# Reading mutations in a nanobody against an AraC/XylS-type domain

The starting design is a nanobody set against a largely helical patch of an HTH araC/xylS-type domain-containing protein from Sphingobacteriaceae.

Starting nanobody: QVQLQESGGGLVQPGGSLRLSCAASGSTFRILRMGWYRQAPGKQREPVAISASNGKTLYAEPVKGRFTISRDNAQNKVYLQMNSLKPEDTAVYYCWLRLDGSFGPSWGQGTQVTVSS

Target: MEDISTYVGMTRGNLYKKLKALTAKSPVEFIRYIRLQRASQLLQQKKMYINEVAYMVGFQDVNYFRKCFKEEFGFNPTEFAKQFNN

Folding the sequences together gives this model.
Amino acid sequence: MEDISTYVGMTRGNLYKKLKALTAKSPVEFIRYIRLQRASQLLQQKKMYINEVAYMVGFQDVNYFRKCFKEEFGFNPTEFAKQFNN
Amino acid sequence: QVQLQESGGGLVQPGGSLRLSCAASGSTFRILRMGWYRQAPGKQREPVAISASNGKTLYAEPVKGRFTISRDNAQNKVYLQMNSLKPEDTAVYYCWLRLDGSFGPSWGQGTQVTVSS
């Protein structure tokens, strides 16, 4: 079994809470969550095309990425990124 | 399952102010983001303001400079101070949150804000 703490780089307390919340959830849903967190970090740090971010973090479908991102972060990726431009 | 309770909606004249509040209960998990959406008559529900646990705040363009989101992490509450209200701000305002590790967002039942003379 993969070491989830190595995979995500979190504090132990936060990792424990995520594992407890996700014990009834699929591994695919957890990986998607992690991919979305990485996408958010990229969009906060520098200007990037949304399709490039989606593919870089492991989504195969940019439209699905946009939907999942909005569900997680509240704004679509484009509007999210604008908050951090300049 | 987390429960969200909104309050503070009402009727106000143009130029007036309202303060919305939302309290979250029923979760031991860290709240990553809390905020507000709104749905105006005949329009889709849209984000208004989002506060993340790290202190970052995000605003929709139509409300920047007029609305201020704030958060009390100790009480798991989020507030929306709405100043300089306009008739176009008339909508049902919904509390929204994301828990660390959850599948999707949680929604409140909504509170009506009406800006009319």

Numbering is sequential along each chain, with no antibody scheme. The nanobody's CDR2 and nearby framework cover target Gly74, Phe75, Phe80, Gln83 and Phe84. Its Arg33 (CDR1) and Arg98 (CDR3) form salt bridges with target Glu72, while CDR3 also reaches target Lys25 and Glu29.

Every structure and outcome here is computed, and none has been confirmed by experiment. Each mutant changes the nanobody and is compared with its parent, the best design so far.

## Tyr59Met

Q: Would Tyr59Met make the complex more or less stable?

A: Much less stable, by prediction. In CDR2, Tyr59 hydrogen-bonds through its backbone to target Gln83. Methionine has the same backbone, yet the mutant finds no reliable pose, so the ring may support the local structure.

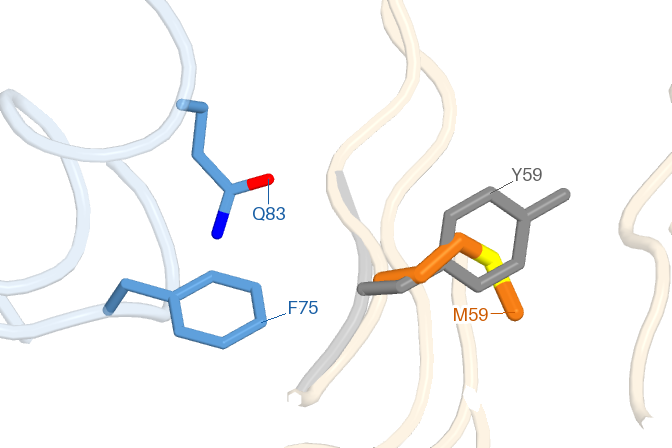
Tyr59Met laid onto the parent's pose near target Phe75 and Gln83, with the old side chain gray, the new one orange and target residues blue. Each close-up shows one of several predicted models, with close polar atoms joined by dashes; the text follows the consensus of the predictions, so the two can differ.

## Pro105Asn

Q: Would Pro105Asn tighten or loosen the grip on the target?

A: Loosen it, the model predicts. Pro105 in CDR3 only grazes target Glu71, and the mutant's placement is uncertain. Proline's rigidity may matter more than that contact.

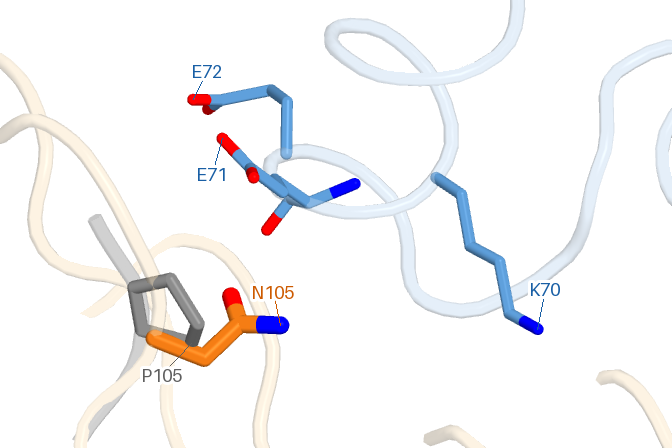
Pro105Asn laid onto the parent's pose near target Lys70, Glu71 and Glu72.

## Arg98Tyr

Q: How does Arg98Tyr stack up against the parent?

A: Far behind in predicted binding. Arg98 in CDR3 lies against target Glu72 and pairs with its negative charge. Neutral tyrosine cannot form that salt bridge, and no dependable pose emerges.

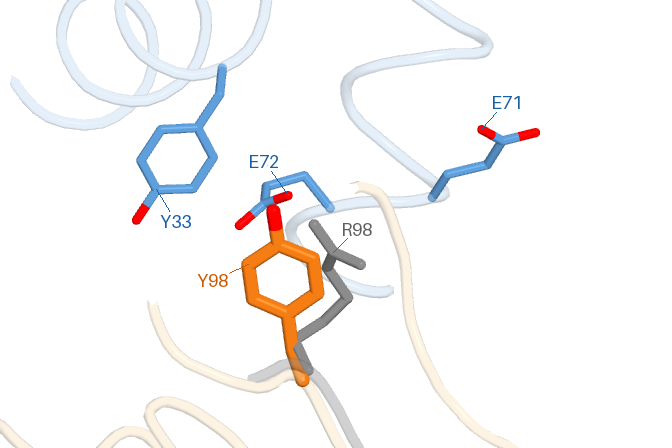
Arg98Tyr laid onto the parent's pose near target Tyr33, Glu71 and Glu72.

## Arg98Asn

Q: Does Arg98Asn help or harm binding?

A: It harms predicted binding badly and leaves the docking unresolved. Asparagine is polar but short and uncharged, suggesting that polarity alone cannot replace the salt bridge to target Glu72.

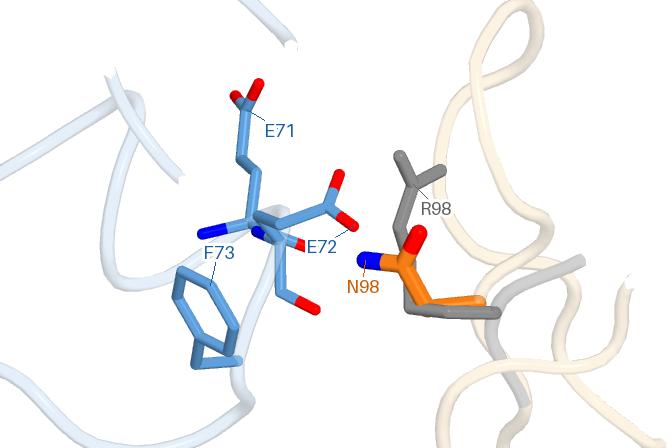
Arg98Asn laid onto the parent's pose near target Glu71, Glu72 and Phe73.

## Gly101Met

Q: With Gly101Met, is the complex more or less stable?

A: About equally stable in the model, so the parent stays. Gly101 in CDR3 brushes target Leu22 and Lys25, whereas methionine rests against target Thr23, Phe30 and Tyr33. Extra contact need not bring a gain, and here losing glycine's flexibility may offset it.

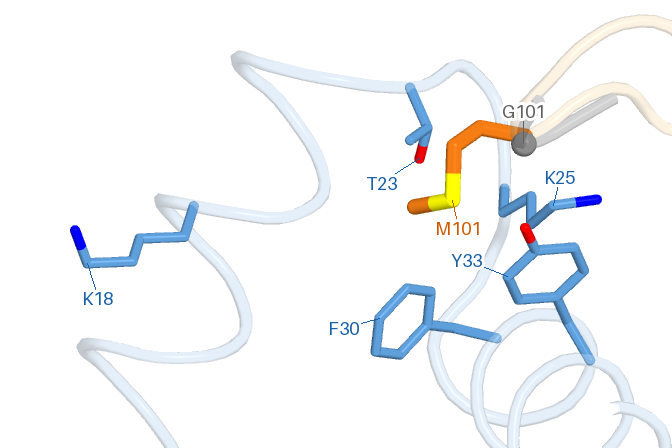
Gly101Met with target Lys18, Thr23, Lys25, Phe30 and Tyr33.

## Tyr59Asp

Q: Does Tyr59Asp tighten or loosen the grip?

A: It is predicted to loosen it greatly, with no trustworthy pose. A small acid replaces the ring, which may unsettle the stretch of backbone that bonds to target Gln83.

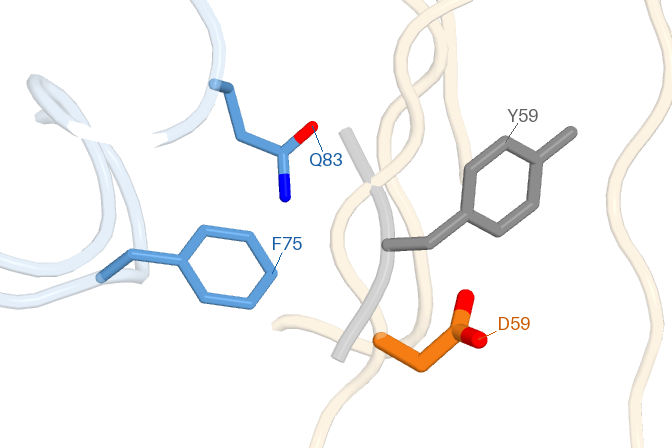
Tyr59Asp with target Phe75 and Gln83.

## Lys56Leu

Q: Where does Lys56Leu stand against the parent?

A: Behind it in computed binding, with an uncertain placement. Lys56 in CDR2 leans on target Phe84. Leucine might seem a natural partner for a ring, but lysine's long chain may reach it better while keeping a charged tip in water.

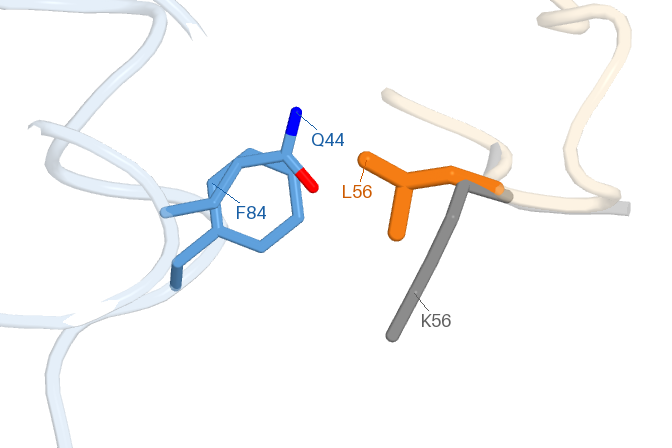
Lys56Leu laid onto the parent's pose near target Gln44 and Phe84.

## Phe103Tyr

Q: Is Phe103Tyr helpful or harmful?

A: Very harmful to predicted binding. Phe103 in CDR3 sits against target Lys25 and Glu29. Tyrosine adds only a hydroxyl, yet the model cannot place the mutant reliably. Perhaps that group lacks room or a bonding partner.

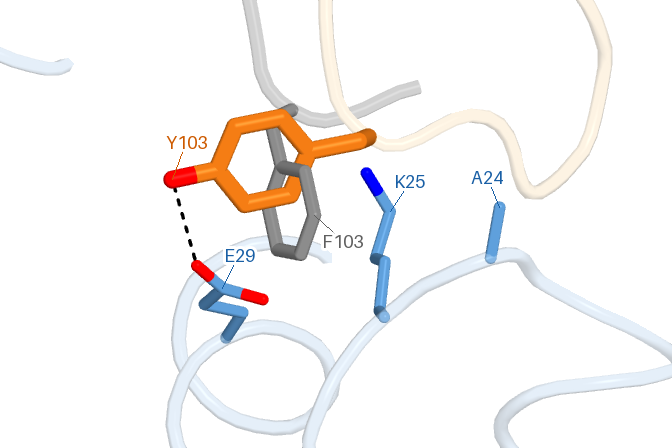
Phe103Tyr with target Ala24, Lys25 and Glu29.

## Ile50Tyr

Q: Does Ile50Tyr leave the complex more or less stable?

A: Far less stable, as modelled, and without a settled pose. Ile50 in CDR2 fits against the target loop at Gly74 and Phe75. Glycine allows a close approach, which a bulky ring probably obstructs.

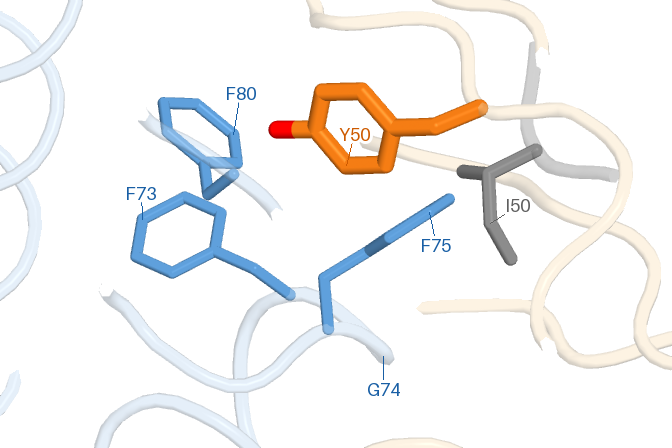
Ile50Tyr with target Phe73, Gly74, Phe75 and Phe80.

## Ile50His

Q: Is the grip tighter or looser with Ile50His?

A: Much looser by prediction, again with unresolved docking. Histidine is smaller than tyrosine but still flat and partly polar. Together these mutants suggest that target Gly74 and Phe75 suit a compact aliphatic partner.

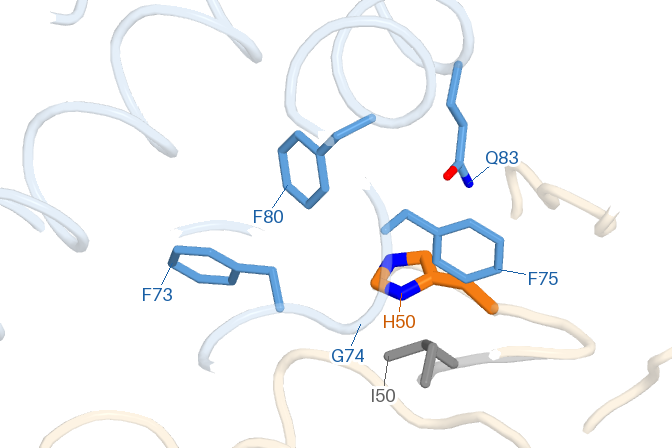
Ile50His with target Phe73, Gly74, Phe75, Phe80 and Gln83.

## Tyr59Asn

Q: How does Tyr59Asn compare with the parent?

A: It trails in predicted binding and yields no firm pose. The drop is milder than with aspartate or methionine, but asparagine also seems unable to replace the ring behind the backbone bond to target Gln83.

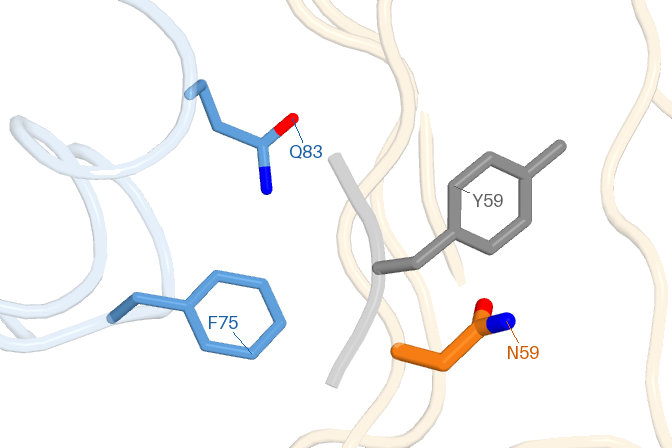
Tyr59Asn with target Phe75 and Gln83.

## Leu58Lys

Q: Does Leu58Lys help or harm?

A: It does severe harm to computed binding, and the pose is doubtful. Leu58 in CDR2 nestles among target Phe75, Phe80, Gln83 and Phe84. Burying a charge in this mostly aromatic patch is probably costly.

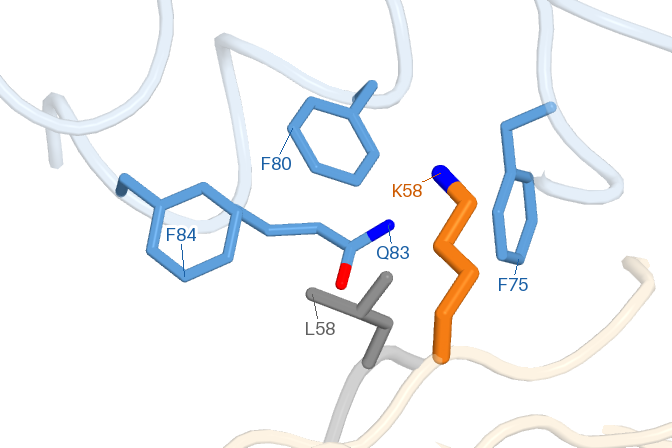
Leu58Lys with target Phe75, Phe80, Gln83 and Phe84.

## Ala52Leu

Q: Would Ala52Leu make the complex more or less stable?

A: More stable, by prediction, and this mutant becomes the parent. Ala52 in CDR2 makes no lasting contact, while leucine reaches target Phe80, plausibly extending the hydrophobic fit.

The interface also shifts. Nanobody Asn54 gains a hydrogen bond to target Gln44, Pro47 meets target Gly74, and Lys64 meets target Gln83. Nanobody Tyr37 loses its hydrogen bond and packing with target Gly74, and Trp96 eases off target Phe73.

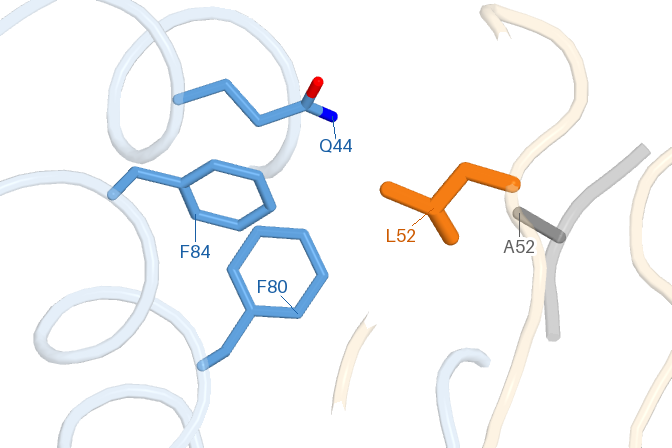
Ala52Leu with target Gln44, Phe80 and Phe84.

## Ser102Ala

Q: Would Ser102Ala tighten or loosen the grip?

A: Likely neither, according to the model, so the parent is kept. Both residues at this CDR3 position hydrogen-bond to target Lys25 through their backbone, which suggests the serine hydroxyl is dispensable.

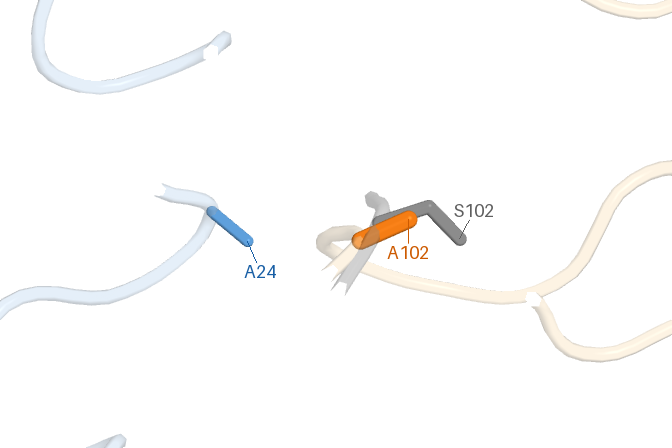
Ser102Ala with target Ala24.

## Arg98Lys

Q: How does Arg98Lys measure up to the parent?

A: Roughly level in predicted binding, and arginine stays. Lysine keeps the salt bridge to target Glu72 and lies against that residue, without arginine's close approach to the like-charged target Lys25. Set beside the tyrosine and asparagine mutants, this points to positive charge as the requirement.

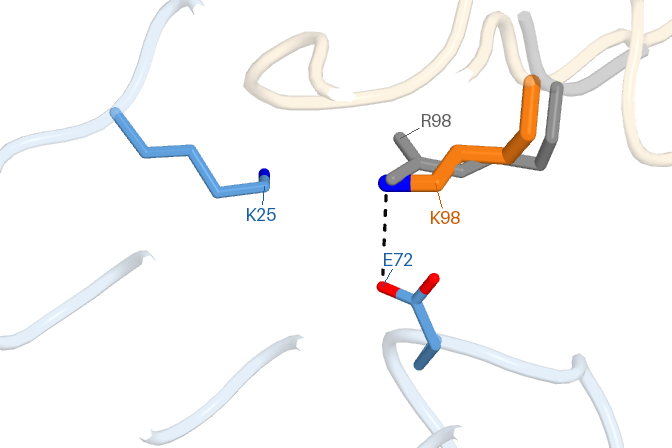
Arg98Lys with target Lys25 and Glu72.

## Ser53Glu

Q: Does Ser53Glu help or harm binding?

A: It helps predicted binding greatly, and Ala52Leu+Ser53Glu becomes the parent. Ser53 in CDR2 has no consistent contact, and glutamate only skims target Gln37. So light a touch does not explain so large a gain.

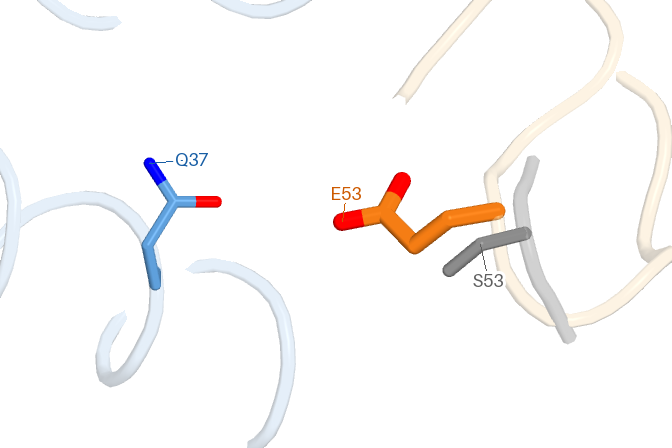
Ser53Glu with target Gln37.

## Glu53Gln

Q: With Glu53Gln, is the complex more or less stable?

A: Much less stable in the model. The touch on target Gln37 fades, and nanobody Arg33 loses its hydrogen bond to the backbone of target Glu72. Glutamine nearly matches glutamate in shape but, like serine, is neutral. The negative charge therefore seems important, perhaps by helping to position Arg33.

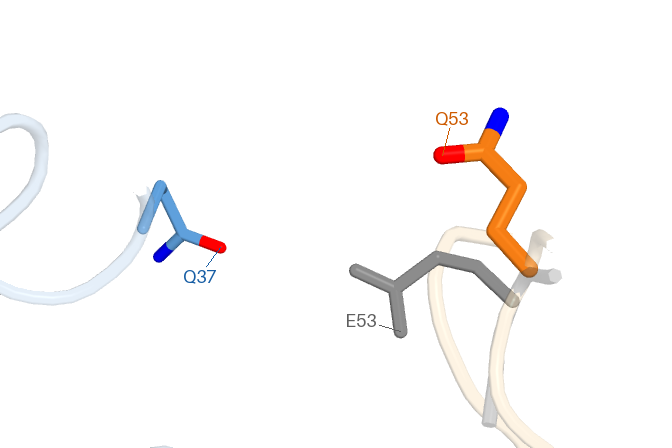
Glu53Gln with target Gln37.

## Trp96Val

Q: Does Trp96Val tighten or loosen the grip?

A: Loosen it, by prediction. Trp96 in CDR3 lightly borders target Glu71 through Gly74, where valine keeps no regular contact. Nanobody Asp100 also loses a hydrogen bond to target Tyr33, so the large ring may brace the loop.

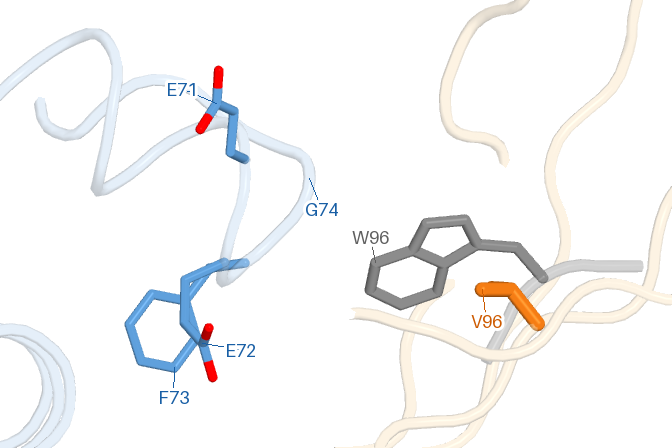
Trp96Val with target Glu71, Glu72, Phe73 and Gly74.

## Tyr59Trp

Q: How does Tyr59Trp stack up against the parent?

A: Behind it in predicted binding. The backbone bond to target Gln83 survives, and nanobody Lys56 even gains a hydrogen bond to that residue's backbone. These contacts do not account for the decline, though tyrosine's particular shape may suit the position better than a larger ring.

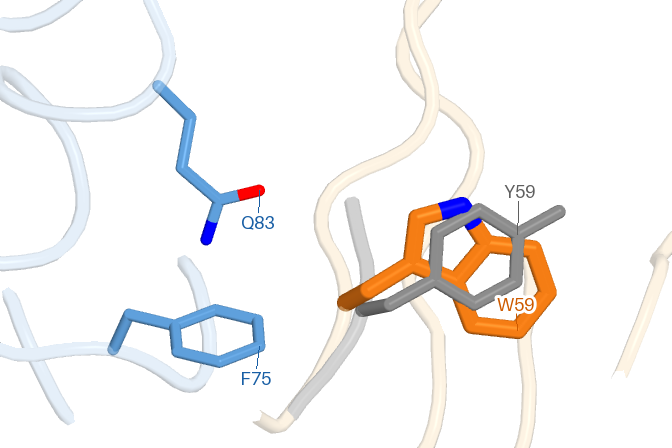
Tyr59Trp near target Phe75 and Gln83, with the parent laid onto the mutant's pose.

## The best design

The best design is Ala52Leu+Ser53Glu. Its predicted binding is far better than the start's, and its modelled interface carries moderate confidence.

Final nanobody: QVQLQESGGGLVQPGGSLRLSCAASGSTFRILRMGWYRQAPGKQREPVAISLENGKTLYAEPVKGRFTISRDNAQNKVYLQMNSLKPEDTAVYYCWLRLDGSFGPSWGQGTQVTVSS

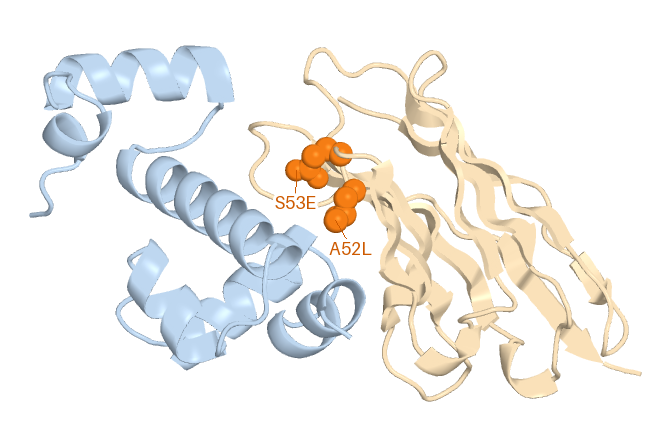
The whole final complex, with the target pale blue, the nanobody pale orange and the side chains changed from the start as orange spheres.

## What this target wants

The predictions favor aliphatic side chains against the target's aromatic patch: nanobody Ile50 on Gly74 and Phe75, Leu52 on Phe80, and Leu58 among Phe75, Phe80 and Phe84. They disfavor tyrosine or histidine at 50 and lysine at 58. At the patch's edge, nanobody Lys56 does better than leucine, and Tyr59 beats every replacement tried.

Around target Glu72, they favor positive charge. Arginine or lysine serves at nanobody position 98, where the neutral residues tried fare badly, and nanobody Arg33 also forms a salt bridge there, though it is never mutated. Nanobody position 53, near target Gln37, does best with negatively charged glutamate.

In CDR3, the predictions favor keeping Trp96, Phe103 and Pro105, while methionine at 101 and alanine at 102 are tolerated without benefit. Avoid assuming that a lightly touching residue is expendable, or that a near match such as tyrosine for Phe103 or glutamine for Glu53 is safe.